Reading edits to a minibinder against a Streptomyces ANTAR domain-containing protein

Target, the ANTAR domain-containing protein: MTAEVLELRLQCAQLRRALDSRAAIDQARGMVMALAPCSCGKAWDVLVDVSQHSNVKLRDVATALVATSEGEPLPTALRRALRLALRRCRPAERA

Starting binder: MSKEEFEELKEVSKMGKRGYKLAKKMNNEEAKELFNAYYGVDFTDEEIEEKFKEVDKIIEFFEKKIKELENQ

Predicted structure:
């Protein structure tokens, strides 16, 4: 197997992983929109907020959130960070 | 509506429908905790059920919107 073929296989694997990560992130954004009725952009900001405060990569935050739809509990650090992010996203109290 | 606005609205509608369906599959206690965090209240199980009924209406809205956008 030539070095060129090996590099092409690695590039394909990297592209597939990137595509999978985007799918999980898009699914997680939709879940955030359901939990906190907000714009698609704000849902992104919530996920970034969780990633930054938990020191977990954005794709791993998204994967963990999506996995809750299959019965897997959120890891404690992510659940705590998500609660705080949702509280920060909450609209101001209004009469 | 511009073509770019049309495509964005369609993408958001598909994302919303898929995400709302996934959120309904969450463990009820986890979902309740997260709803409580966003709304700032301690919902009862009955009140959480009402939130899921609102989610169902939103799913129906997205389904109708996707059909409209695909028929244009």
């Amino acid at each position: 197997m030539t070095a060129e073929v090996l590099e092409l296989r690695l590039q394909c694997a990297q592209l597939r992983r990137a595509l999978d990560s985007r799918a999980a992130i898009d699914q997680a954004r939709g879940m955030v929109m359901a939990l906190a009725p907000c714009s698609c952009g704000k849902a992104w900001d919530v996920l970034v907020d969780v990633s930054q405060h938990s020191n977990v990569k954005l794709r791993d935050v998204a994967t963990a959130l999506v996995a809750t739809s299959e019965g897997e509990p959120l890891p404690t650090a992510l659940r705590r960070a998500l609660r705080l992010a949702l509280r920060r996203c909450r609209p101001a109290e209004r009469a | 509506m511009s073509k770019e606005e049309f495509e964005e609205l369609k993408e958001v509608s598909k994302m919303g429908k898929r995400g709302y369906k996934l959120a309904k599959k969450m463990n009820n206690e986890e979902a309740k905790e997260l709803f409580n965090a966003y709304y700032g209240v301690d919902f009862t199980d009955e009140e959480i059920e009402e939130k899921f009924k609102e989610v169902d209406k939103i799913i129906e809205f997205f389904e109708k919107k996707i059909k409209e956008l695909e028929n244009q």

However plausible they look, the structures and binding effects described here are computed predictions, not measurements.

What happens when the binder takes three larger aromatic side chains, E30Y, A37Y and Y38W? Prediction: the mutant is expected to bind far more weakly. In the starting binder, E30 forms a salt bridge with target R79, A37 rests on target R83, and Y38 lies among target A36, P37, C89, R90 and P91. The mutant cannot be placed reliably, and no single edit can be blamed.

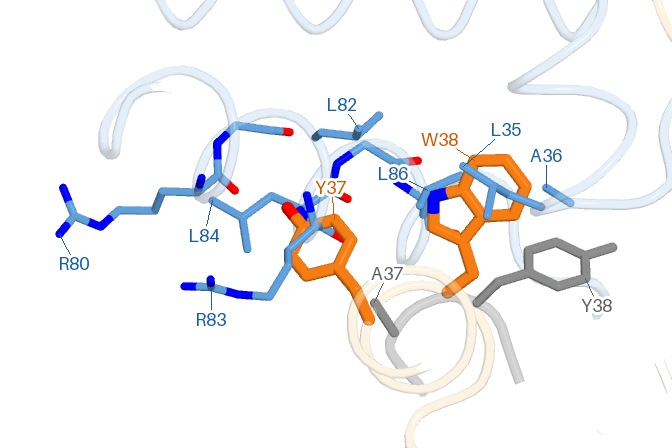
Y38W and A37Y on the earlier pose, with old side chains gray, new ones orange, and target residues, including A36, R83 and L86, blue. Throughout, dashed lines are the polar contacts of just the one model drawn; a bond that most other predictions lack is treated as absent in the text.

What does G16L do in the binder's first helix? Prediction: the modelled interface improves greatly, and this mutant becomes the working design. Glycine only grazes target M33, whereas leucine packs against both M33 and A34, probably covering hydrophobic surface more effectively. Binder Y20 loses its contacts with that pair, while binder A23 and V55 reach target L35 and A34, respectively.

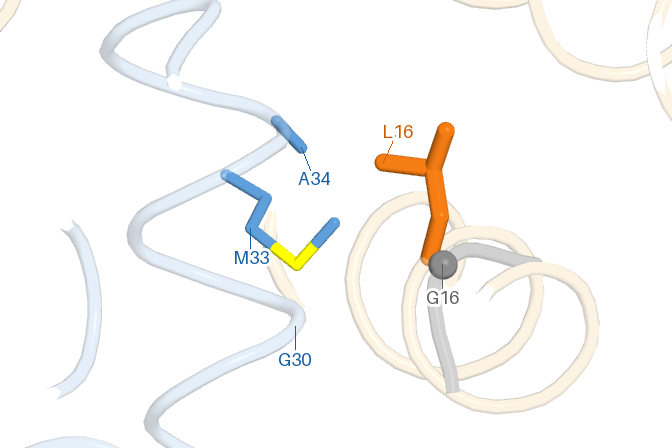
G16L beside target G30, M33 and A34.

Further along that helix, how does L22M fare? Prediction: it is expected to hurt. Methionine keeps leucine's contacts with target Q27, M31 and S69 and adds V66, so lost contacts do not explain the result. Its more flexible chain may cost more to hold still.

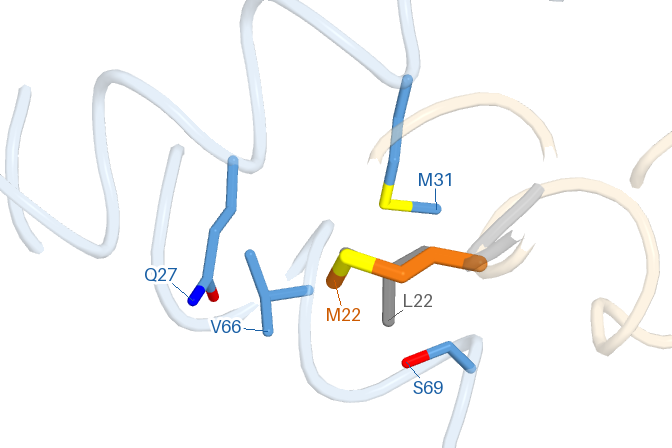
L22M among target Q27, M31, V66 and S69.

And a polar side chain there, L22N? Prediction: the modelled interface deteriorates sharply. Asparagine hydrogen bonds to target Q27 and still meets M31 and S69, but the backbone of binder A37 loses its bond to target R90. The new bond probably cannot repay the loss of leucine's hydrophobic surface.

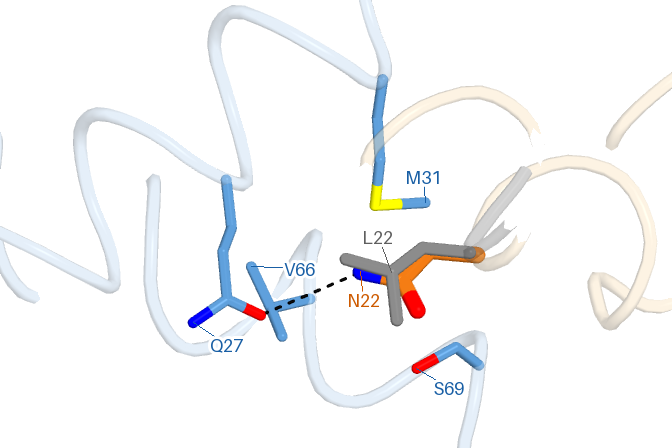
L22N with target Q27, M31, V66 and S69.

In the second helix, what follows from Y38M? Prediction: this mutant is predicted to bind much more weakly, and its position on the target is uncertain. Tyrosine spans target A36, P37 and C89 through P91 and hydrogen bonds to the backbone of P37. Methionine has neither the broad ring nor the hydroxyl, which may explain the loss.

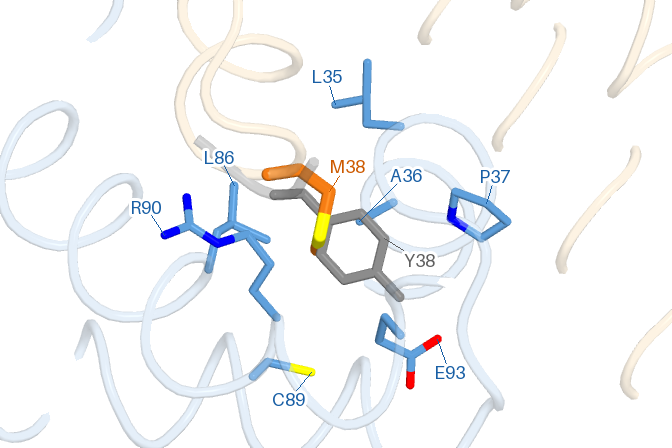
Y38M near target A36, P37, C89 and R90.

What about a ring at binder position 22, L22Y? Prediction: it is expected to hurt badly. Like methionine, tyrosine adds target V66 to leucine's partners Q27, M31 and S69. The contacts give no clear reason, though the ring may be too bulky to sit comfortably.

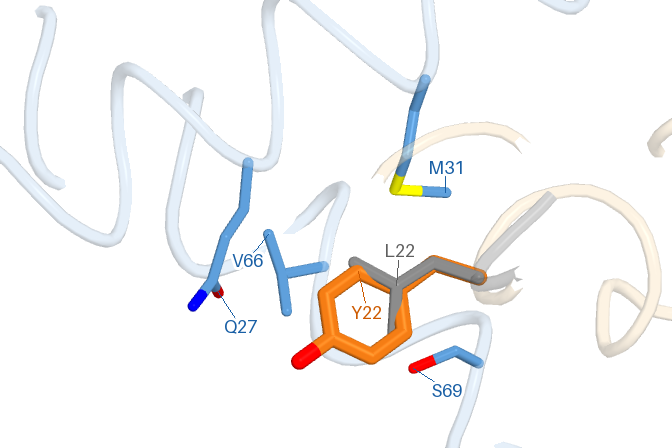
L22Y against target Q27, M31, V66 and S69.

How does the smaller L22V compare? Prediction: far weaker binding is expected, with no dependable model of the complex. Valine is hydrophobic, but being shorter and branched near the backbone, it may miss leucine's fit against target Q27, M31 and S69.

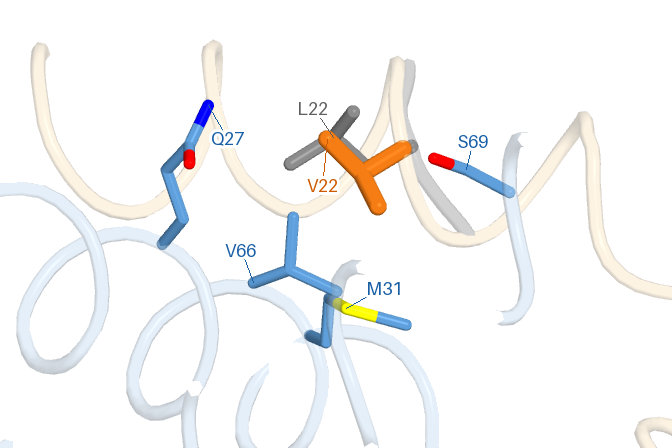
L22V alongside target Q27, M31, V66 and S69.

What comes of M15A in the first helix? Prediction: the modelled interface deteriorates greatly. Methionine stretches across target D26, R29, M33 and C40, while alanine merely brushes D26 and G30. A long side chain seems necessary to cover this patch.

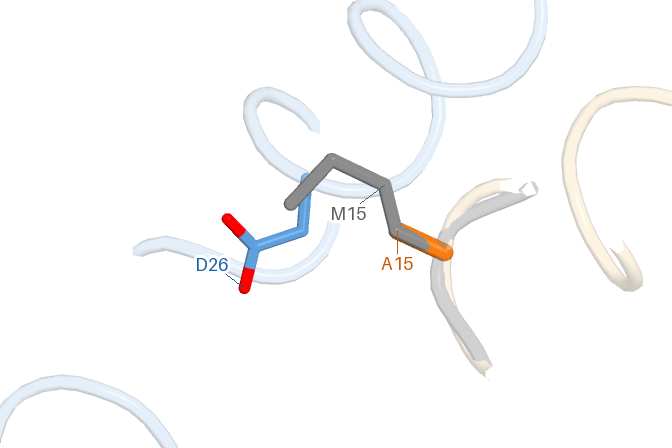
M15A beside target D26, with the old binder laid onto the new pose.

Does moving a branch, as L34I does in the second helix, matter? Prediction: modelled binding is about the same, and the working design keeps leucine. Both side chains lie against target L82 and L86. Isoleucine also reaches target L35, without evident benefit.

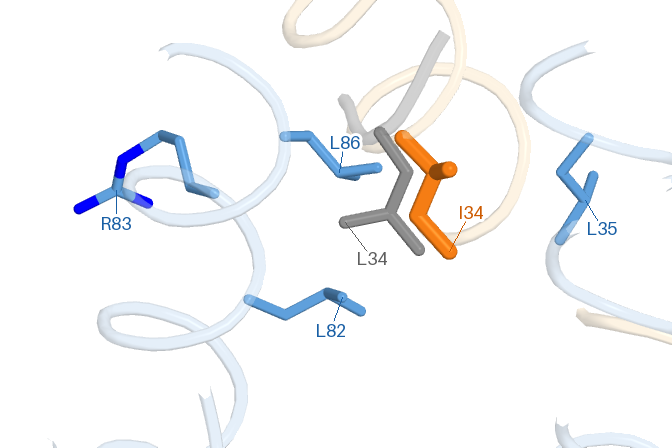
L34I among target L35, L82, R83 and L86.

Next door, what is the effect of F35E? Prediction: the mutant is predicted to bind far more weakly. Glutamate touches target L35 as phenylalanine does, but a charge is probably costly to strip of water beside a leucine. Binder M15 also loses contact with target C40.

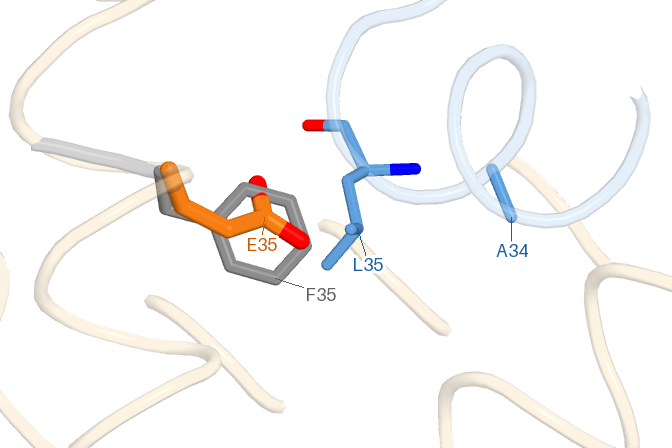
F35E next to target A34 and L35.

In the loop between the first two helices, how does M26V fare? Prediction: it is expected to hurt a great deal. Methionine reaches target M31, L35 and T68, and valine retains only T68. New contacts elsewhere apparently cannot replace that hydrophobic reach.

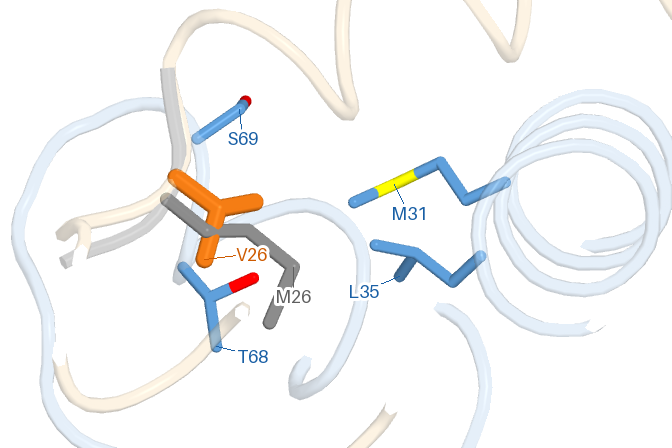
M26V with target M31, L35, T68 and S69.

What if G19V, M26S and A37M come together? Prediction: much weaker binding is expected, and no trustworthy pose emerges. In the working design, G19 sits close to target Q27, G30, M31 and A34, and A37 rests on target R83. Crowding at either site, or losing the reach of binder M26, could contribute, but this mutant cannot separate them.

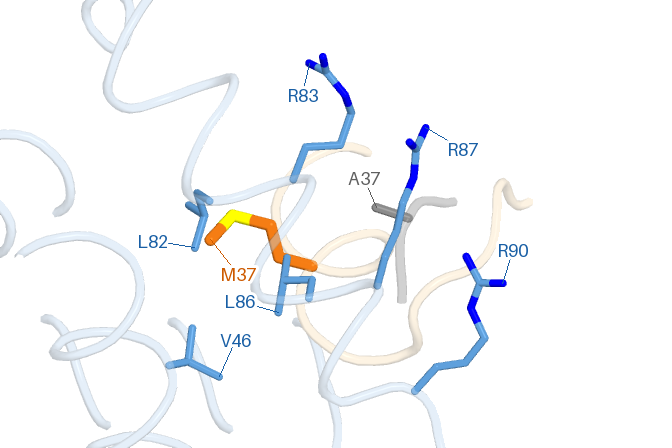
A37M laid onto the earlier pose, near target R83, L86, R87 and R90.

What does a single methyl group do, in G19A alone? Prediction: this too is expected to hurt severely. The mutant's placement is unresolved, so any reason is tentative. Glycine's faint contacts may mean that the first helix passes too close to the target to admit a side chain.

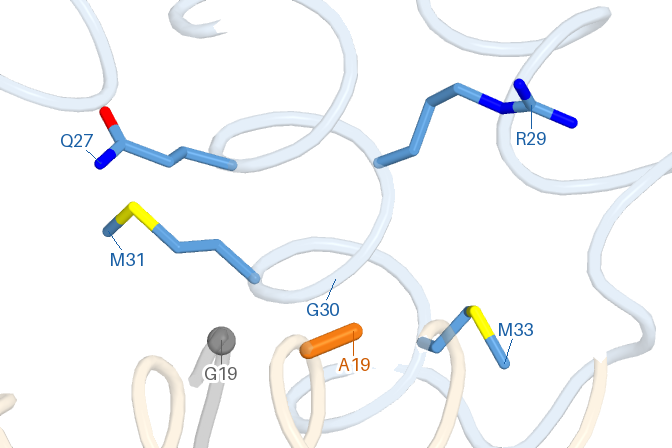
G19A on the earlier pose, facing target Q27, G30 and M31.

Back at binder position 35, what about F35M? Prediction: the mutant is predicted to bind more tightly, and F35M joins G16L in the working design. Methionine keeps the contact with target L35, while binder E30 and L34 gain packing against target R79 and R83, respectively. A flexible, uncharged chain may let the second helix settle better than the ring does.

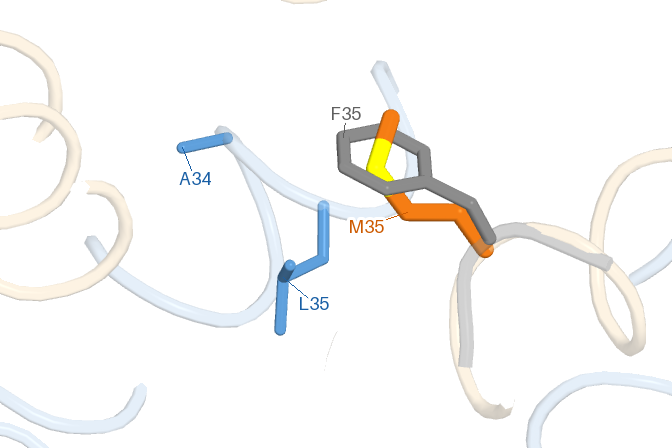
F35M beside target A34 and L35.

How do Y38F, G40S and V55N act together? Prediction: the modelled interface deteriorates greatly. Phenylalanine preserves the ring's packing but loses the hydrogen bonds to target P37 and R90. Binder S40, in a loop, bonds to target R90, and binder N55, in the third helix, trades packing on target A34 for a bond to its backbone. Binder M15, L16 and A23 also lose hydrophobic contacts. The new bonds seem poor compensation, though no edit is isolated.

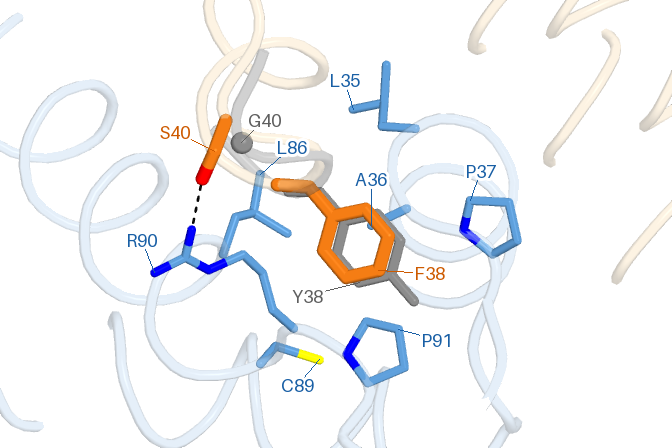
Y38F and G40S near target P37, C89, R90 and P91, with the old binder laid onto the new pose.

What happens when E30V removes a charge from the second helix? Prediction: expected binding is essentially unchanged, so the edit is not kept. Glutamate packs against target L74 and R79 and bonds to the L74 backbone, while valine only skims R79. Those glutamate contacts apparently bring little net benefit.

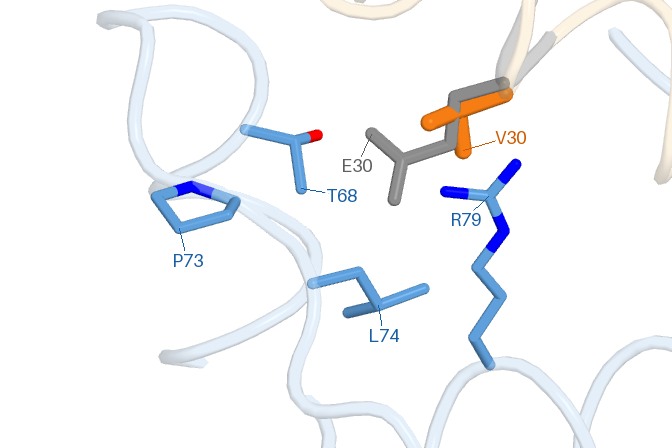
E30V near target T68, P73, L74 and R79.

And E30L combined with A31I and F43L? Prediction: together they are expected to help, and all three enter the working design. Binder L30 gives up the backbone bond but packs against target T68 as well as L74 and R79. Binder I31, like alanine before it, hardly reaches target L35, and binder loop position 43 has no persistent target contact either way. Leucine's packing is a plausible cause, but the credit belongs to the set.

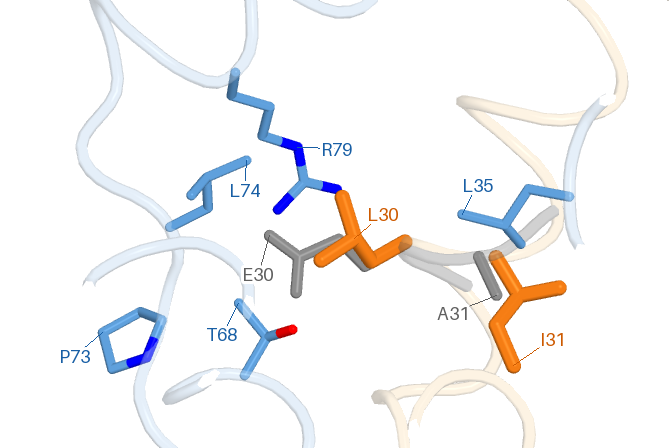
E30L and A31I with target L35, T68, L74 and R79.

What does a longer side chain do at binder position 19, in G19L? Prediction: this mutant is predicted to bind far more weakly. Leucine meets target D26, Q27 and G30, but binder M15 loses target R29 and M33, and binder L16 loses M33 too. The added bulk probably props the helix away.

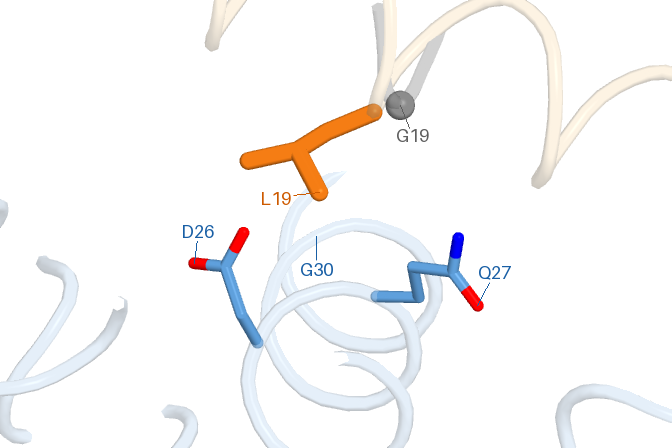
G19L against target D26, Q27 and G30, with the old binder laid onto the new pose.

What follows from reversing a charge in the second helix with E33R? Prediction: modelled binding holds about level, and glutamate stays. Salt bridges to target R79 and R83 vanish, and arginine sits near the like charge of R79. Binder R18 gains a contact with target Q27, but the contacts do not readily explain this tolerance.

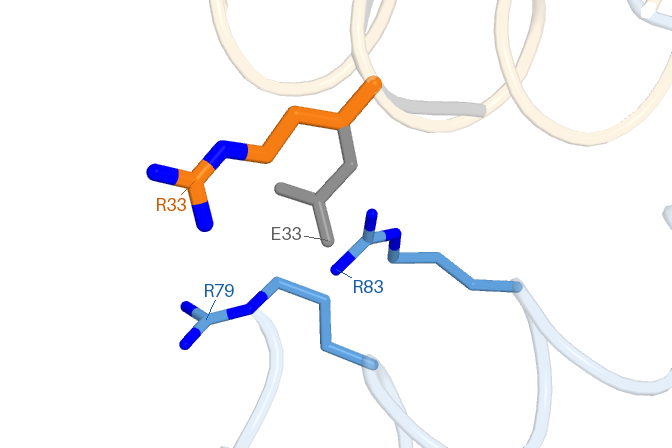
E33R facing target R79 and R83.

The best design overall carries G16L, E30L, A31I, F35M and F43L. Its interface is modelled with confidence, and it is predicted to bind far more tightly than the starting binder.

Final binder: MSKEEFEELKEVSKMLKRGYKLAKKMNNELIKELMNAYYGVDLTDEEIEEKFKEVDKIIEFFEKKIKELENQ

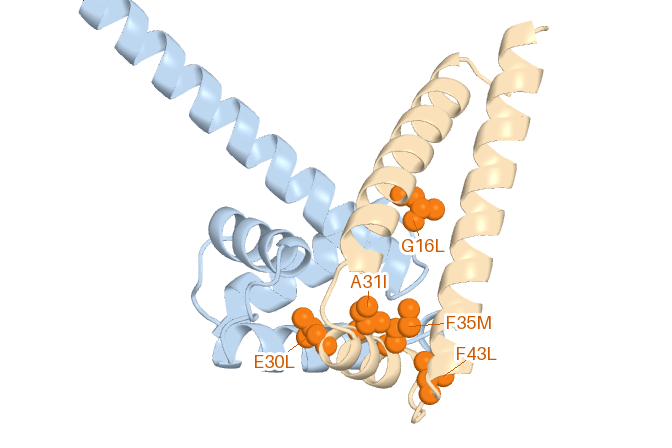
The final complex, with the target pale blue, the binder pale orange, and side chains that differ from the start as orange spheres.

So what does this target want from a binder? The predictions favor well-fitted hydrophobic side chains over target M31, M33, A34 and L35 and their neighbors. On the binder, that means methionine's reach at 15 and 26, leucine at 16, and methionine ahead of phenylalanine at 35. Position 22 prefers leucine to every alternative tried, and position 19 prefers glycine, probably because it allows a close approach. At 38, the predictions favor tyrosine, with its ring and its hydrogen bond to target P37.

Other binder positions are more forgiving. Leucine or isoleucine serves at 34, either charge at 33, and glutamate or valine at 30, where leucine is favored in company with I31 and L43. The predictions argue against adding a side chain at 19, shortening 15 or 26, putting a negative charge at 35, or trading hydrophobic fit for an extra hydrogen bond.